Side-chain substitutions in a minibinder against a bacterial AMP-binding enzyme domain

The target is a bacterial AMP-binding enzyme C-terminal domain-containing protein: MDRWKDMYISGGENVYPAEVESVLYQHPDVVLASVVGMPHERWGETGRAFVVLSGRSTATAEELRTWCRERLASYKVPTDVEFLDDLPRNATGKILKKELRTVMSR

The starting binder has 66 residues: SFSVKDALSGLSERDARHLRLLYKLAVEAARRGEGEPYIANFRRQAREYGLSDEDTERIIALIRAA

In silico complex, binder last:
């Protein structure tokens, strides 16, 4: 799988969702994570993380952003974290980032 | 014949779907030499969802062999 082709540009800097996702998966409360680039008035694009937490978690969006900030350069930190019960997937189980971008852009 | 699908059959449909996705993600990451954070996450969620430690470690062995 060629995950390094999935990229967005934030403030002129390349951001690879796979790198950000790997950091989120290190968090003990994260079950699933997917990062997409979303339009942003100032930066062109920024990252939005869609996260499924474990059922006993009290982690907040700010806590996950701080987790990322401690482990990534500042421009790679998602500007938003959205919690969902599940992530959209195709029949083979692949997370459908196009659906995440469409649903949340409303 | 050990099957990941059969090992997960005692879980709720939602939990089994989550663990199957985590398994696939861990396999993909392991093929890049980046599997250990995904394996640690799989182990944590498998325990949280009630998968036996024995089945969990058998699935992890498959992830590492990928």

All structures and changes in binding described here are computed predictions, and none has been measured.

1. R32Y+R44Y replaces arginines in the binder's second and third helices with tyrosines. The starting design, which serves as the parent, cannot be placed reliably on the target, so neither arginine has known partners. The predicted effect is negative. Trading positive charges for aromatic rings leaves the placement uncertain, and there are no contacts to explain the decline.

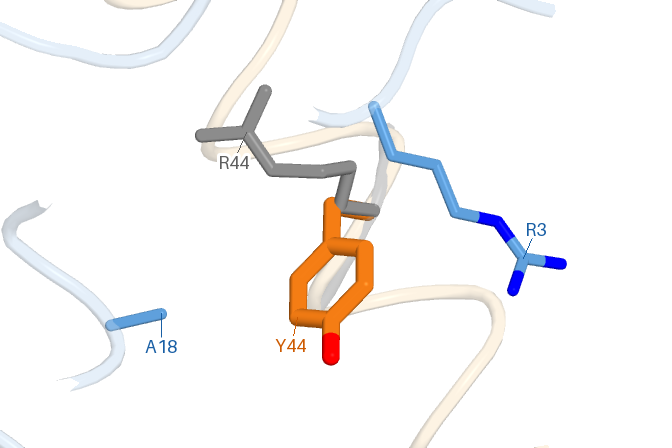
R44Y near target R3 and A18, with the parent superposed on the new pose; in the close-ups the old side chain is gray, the new one orange and the target's residues blue. Each close-up shows one of several predicted models, with close polar atoms joined by dashes; the text counts only contacts that most of the models share.

2. L25Q+Y49I puts a polar amide in helix 2 and a branched aliphatic side chain in helix 3, again at positions with no established contacts. This design is less likely to bind, by the model. It also lacks a dependable binding mode, so the cause remains open.

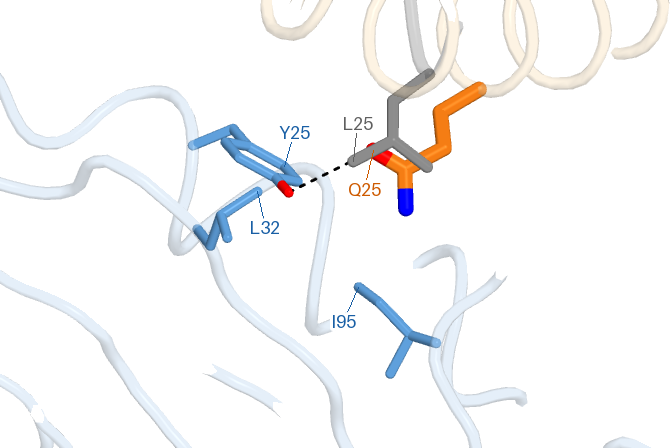
L25Q with target Y25, L32 and I95.

3. R32K+N41L keeps the positive charge at binder position 32 and makes position 41, in helix 3, hydrophobic. Neither old residue has an assignable partner. The pair comes out behind in the prediction, with no settled interface from which to infer why.

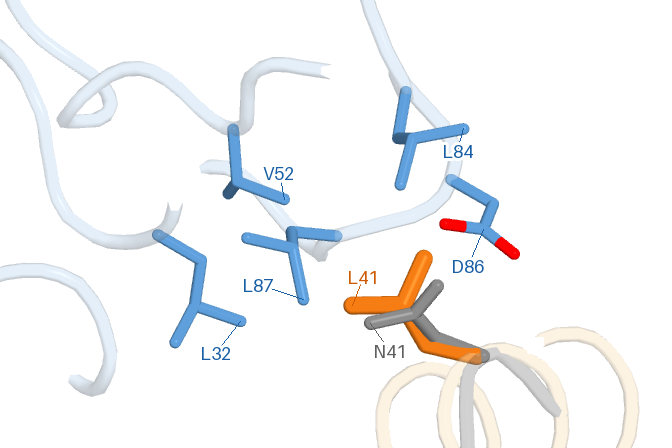
N41L with target L32, V52, L84, D86 and L87, the parent superposed on the new pose.

4. L21I+R44F exchanges a leucine in helix 2 for its isomer and an arginine in helix 3 for a nonpolar ring, in the same unplaced parent. Once more the predicted effect is negative. The binder's position stays unresolved, and the starting design remains the parent.

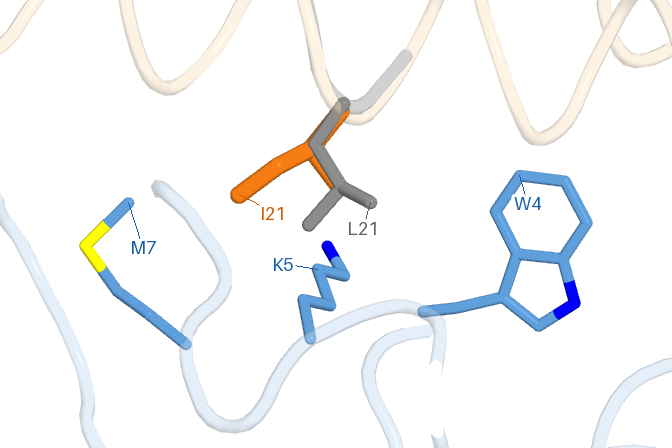
L21I with target W4, K5 and M7, the parent superposed on the new pose.

5. R20S+L22I alters two helix 2 residues whose contacts are likewise unknown. The design comes out ahead in the prediction and becomes the parent. The binder now has a defined position, with its I22 resting against V31 and L32 on a target strand, while its S20 makes no lasting contact. Isoleucine plausibly suits this hydrophobic patch, although removing the long, charged arginine may also help; the two effects cannot be separated.

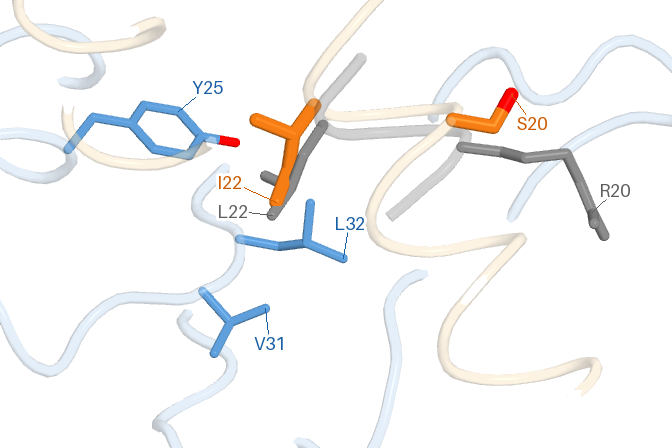
L22I and R20S with target Y25, V31 and L32.

6. L21M+L25A+E28D changes one face of helix 2. In the parent, binder L21 lies against target L32, R89 and I95, binder L25 grazes target Y25, and binder E28 rests on target M1. The design is much more likely to bind, by the model, and all three substitutions are carried forward. Binder M21 keeps the leucine's partners and also reaches target G93. Binder A25 still brushes target Y25, binder D28 has no persistent partner, and binder R17 loses a hydrogen bond involving backbone atoms with target R89. The longer, flexible methionine may fill the space between the target's strand and loop better, though the two shortened side chains could share the credit.

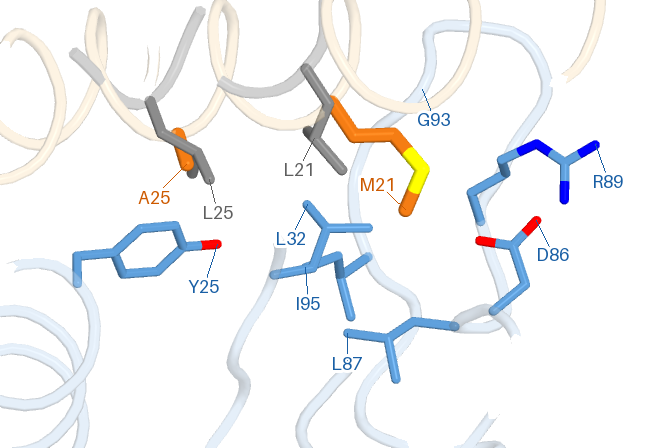
L21M and L25A with target Y25, L32, D86, L87, R89, G93 and I95.

7. In K24H+R44N+Y49W, the outgoing binder K24 lies along target T92 and G93 and hydrogen-bonds to the T92 backbone. Binder R44 bonds to the backbone of target Y25 and H27 and leans on P28, while binder Y49 only skims target V31. The predicted effect is strongly negative, and the binder can no longer be placed with confidence. Histidine and asparagine probably lack the reach of lysine and arginine toward these target loops, though the bulkier tryptophan may also interfere.

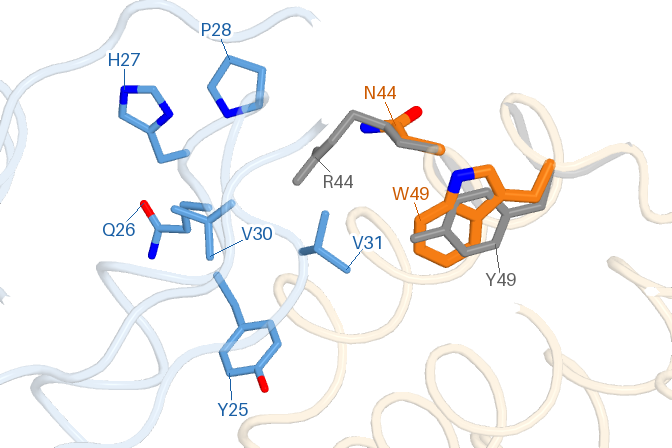
R44N and Y49W with target Y25, Q26, H27, P28, V30 and V31, the variant superposed on the parent's pose.

8. R14S+M21K+Q45E involves binder R14, at the fringe of target D85; binder M21, nestled among target L32, R89, G93 and I95; and binder Q45, which covers target V31 and hydrogen-bonds to the V30 backbone. The design comes out behind in the prediction. It docks differently, with binder K21 against target M7, binder S14 just touching target D2 and W4, and binder E45 grazing target N14. A lysine is probably unwelcome in a largely hydrophobic site bordered by the target's positive R89, which could account for the move.

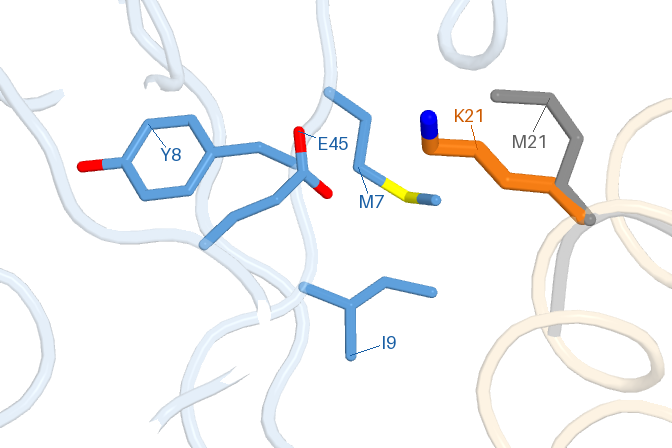
M21K with target M7, Y8, I9 and E45, the parent superposed on the new pose.

9. I22P+Q45V changes two binder residues that lie against target V31, the glutamine also bonding to the target V30 backbone. By the model, this design is far less likely to bind, and it has no reliable placement. Proline is the natural suspect: it lacks the amide hydrogen needed within a helix and could distort helix 2 where it meets the target. The pair alone says little about the valine.

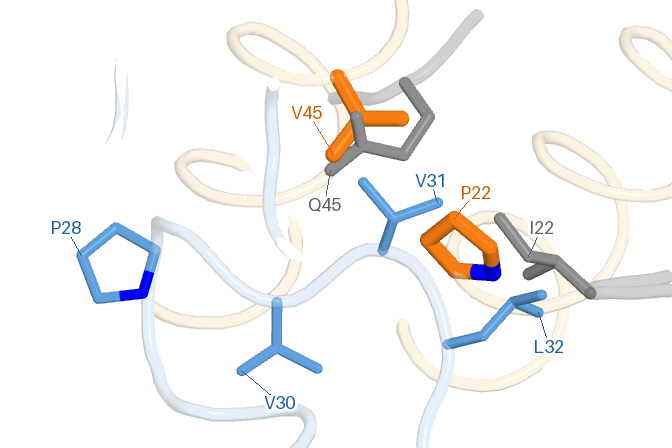
Q45V and I22P with target P28, V30, V31 and L32.

10. R17Y+Q45M again replaces the binder glutamine beside target V30 and V31, together with binder R17 in helix 2. That arginine forms a salt bridge with target D86 and lies against target R89, despite their like charges. The prediction puts the design far behind, without a defined binding mode. Tyrosine cannot form the salt bridge, which may matter more than relief from the repulsion, although methionine may also fit poorly.

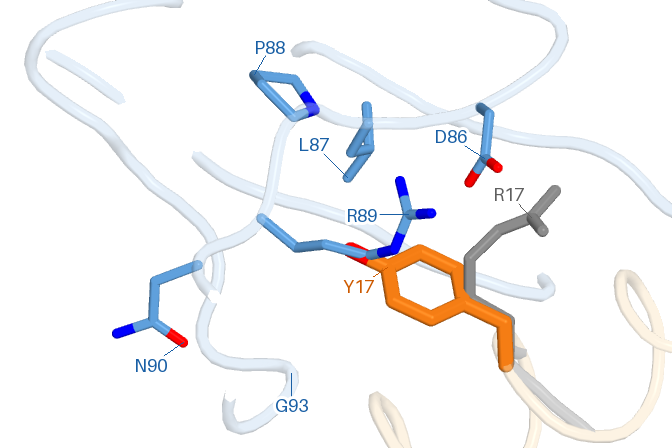
R17Y with target D86, L87, P88, R89, N90 and G93, the variant superposed on the parent's pose.

11. M21E+I22L alters neighbours in helix 2: the methionine among target L32, R89, G93 and I95, and the isoleucine on target V31. The predicted effect is large and negative. Binder E21 retains only target L32, and binder L22 contacts target Y25 instead of V31. Helix 3 rearranges its contacts too. Binder R44 loses its bonds to the target Y25 and H27 backbone, binder N41 trades packing on target Y25 for a bond to its backbone, and binder Q45 gains a bond to the target P28 backbone. With design 8, this suggests that binder position 21 tolerates neither sign of charge, though leucine's different branching may contribute.

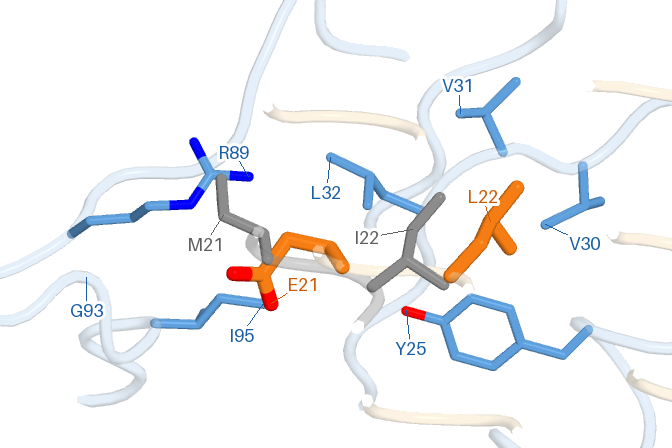
M21E and I22L with target Y25, V30, V31, L32, R89, G93 and I95.

12. H18F+Q45G+E48G replaces binder H18, which sits on target V31 and L32; binder Q45, beside target V30 and V31; and binder E48, which forms a salt bridge with target R56. The design is much less likely to bind, by the model, and its position becomes uncertain. The glycines strip away interacting side chains and probably weaken helix 3. Phenylalanine suits a hydrophobic patch in principle, but its fit cannot be judged in this company.

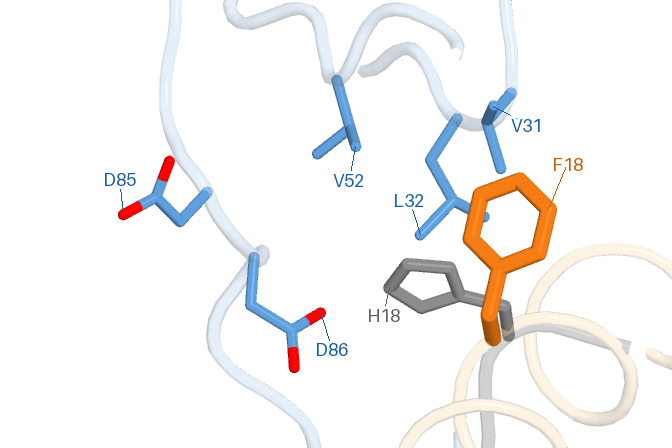
H18F with target V31, L32, V52, D85 and D86, the variant superposed on the parent's pose.

13. For I22Y+R32W+Y38L, the parent has binder I22 on target V31, binder R32 in faint contact with target A18, and binder Y38, in helix 3, against S22 and Y25 of a target helix. The design comes out far behind in the prediction, and no dependable interface emerges. Tyrosine may be too large for the isoleucine's place, while leucine offers the target helix neither a flat ring nor a hydroxyl. The tryptophan's part is unclear.

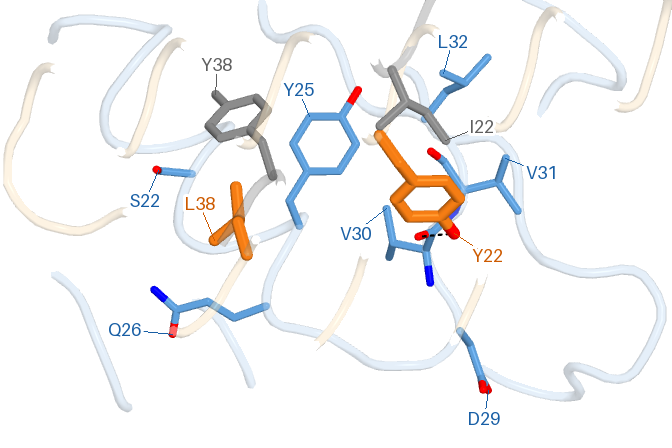
I22Y and Y38L with target S22, Y25, Q26, D29, V30, V31 and L32.

14. R17F+R32F+E48Q removes the charges of binder R17, paired with target D86; binder R32, at the edge of target A18; and binder E48, paired with target R56. The predicted effect is sharply negative, with the binder's placement again unresolved. Losing both salt bridges together is a plausible cause. As in design 10, an aromatic ring at binder position 17 accompanies a steep decline, though neither design isolates it.

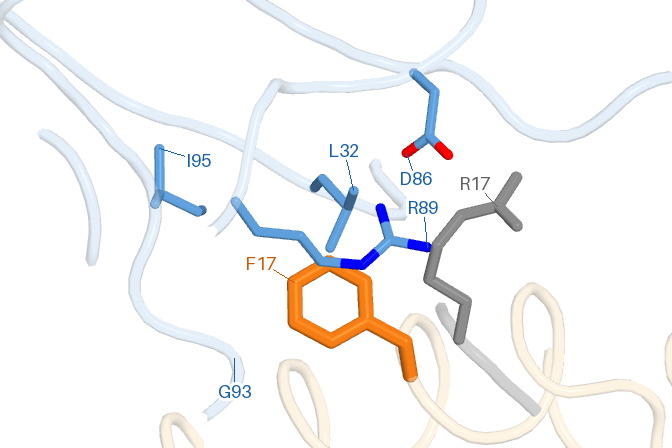
R17F with target L32, D86, R89, G93 and I95.

15. E34D+Q45V shortens a glutamate in the loop between the binder's second and third helices, where it just reaches target S22, and replaces the binder glutamine that covers target V31 and bonds to the V30 backbone. This design comes out far ahead in the prediction and becomes the parent. Binder D34 now hydrogen-bonds to target S22, and binder V45 keeps the contact with target V31. Binder E48 gains a hydrogen bond to target S54, while binder K24 loses its bond to the target T92 backbone. Aspartate seems to hold its carboxylate at a better distance from the serine, and valine offers a compact nonpolar match, but their shares are unknown. The glutamine's hydrogen bond is evidently dispensable here, which points further to proline as the problem in design 9.

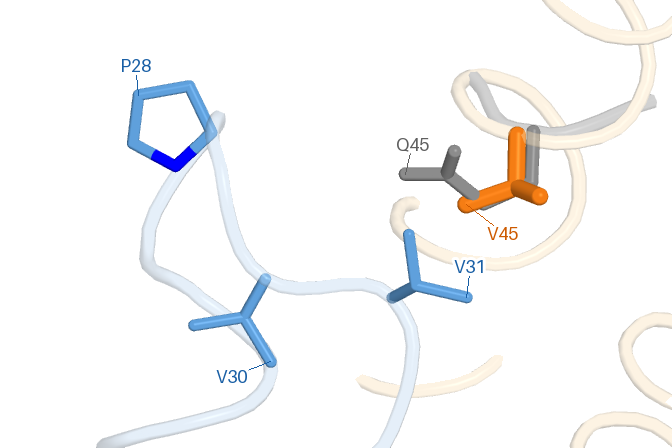
Q45V with target P28, V30 and V31.

16. K24L+R44E replaces binder K24, still lying along target T92 and G93, and binder R44, which leans on target P28 and bonds to the backbone of target Y25 and H27. The model finds this design far less likely to bind and cannot place it reliably. Glutamate cannot donate hydrogen bonds to backbone carbonyls as arginine does, and leucine may be too short and nonpolar for the target loop. Design 7 changed the same two positions, so their separate importance remains unresolved.

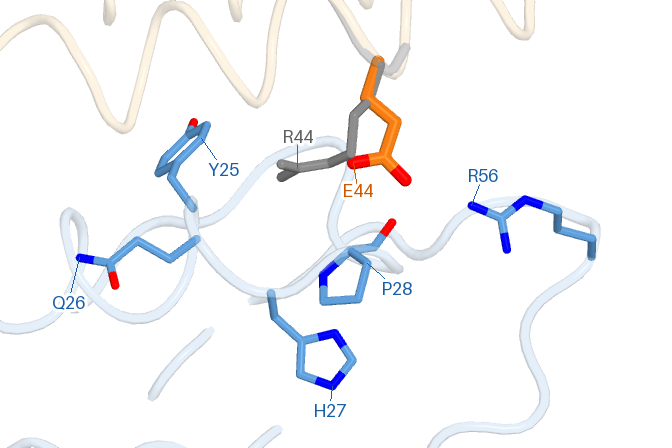
R44E with target Y25, Q26, H27, P28 and R56, the variant superposed on the parent's pose.

The best design overall is design 15, which carries R20S+L21M+L22I+L25A+E28D+E34D+Q45V. It has a confidently modelled interface and is predicted to be far more likely to bind than the starting design. Its sequence is: SFSVKDALSGLSERDARHLSMIYKAAVDAARRGDGEPYIANFRRVAREYGLSDEDTERIIALIRAA

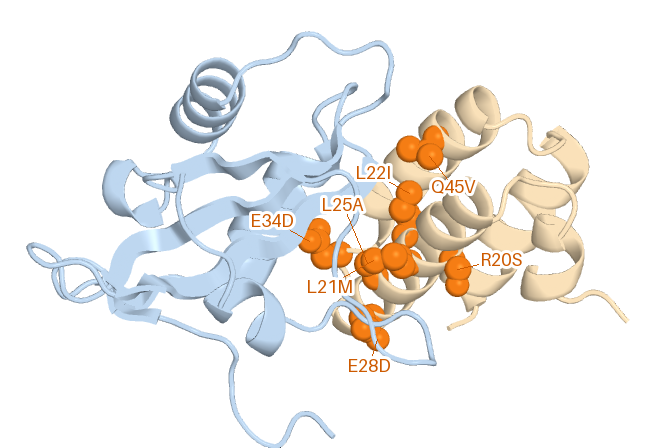
The final complex, with the target pale blue, the binder pale orange and the side chains that differ from the start as orange spheres.

The predictions favor a binder that covers target V31 and L32 with modestly sized side chains, here binder H18, I22 and V45, and extends a flexible hydrophobic residue, binder M21, toward target L32, L87, R89, G93 and I95. Around this centre they favor long basic residues: binder R17 for target D86, binder K24 along target T92 and G93, and binder R44 for the backbone of target Y25 and H27. At the target helix, a short acid, binder D34, bonds to S22, an aromatic ring, binder Y38, lies on S22 and Y25, and binder P37 meets Q26. Binder N41 rests on target Y25 and bonds to the target V30 backbone, and binder E48 supplies a polar partner for target S54.

The designs that fall behind in the predictions argue against charge at binder position 21, proline or a large ring at 22, aromatic residues at 17, glycines in helix 3, and replacing K24 and R44 together. Because every design combines substitutions, these preferences are inferences from groups of changes.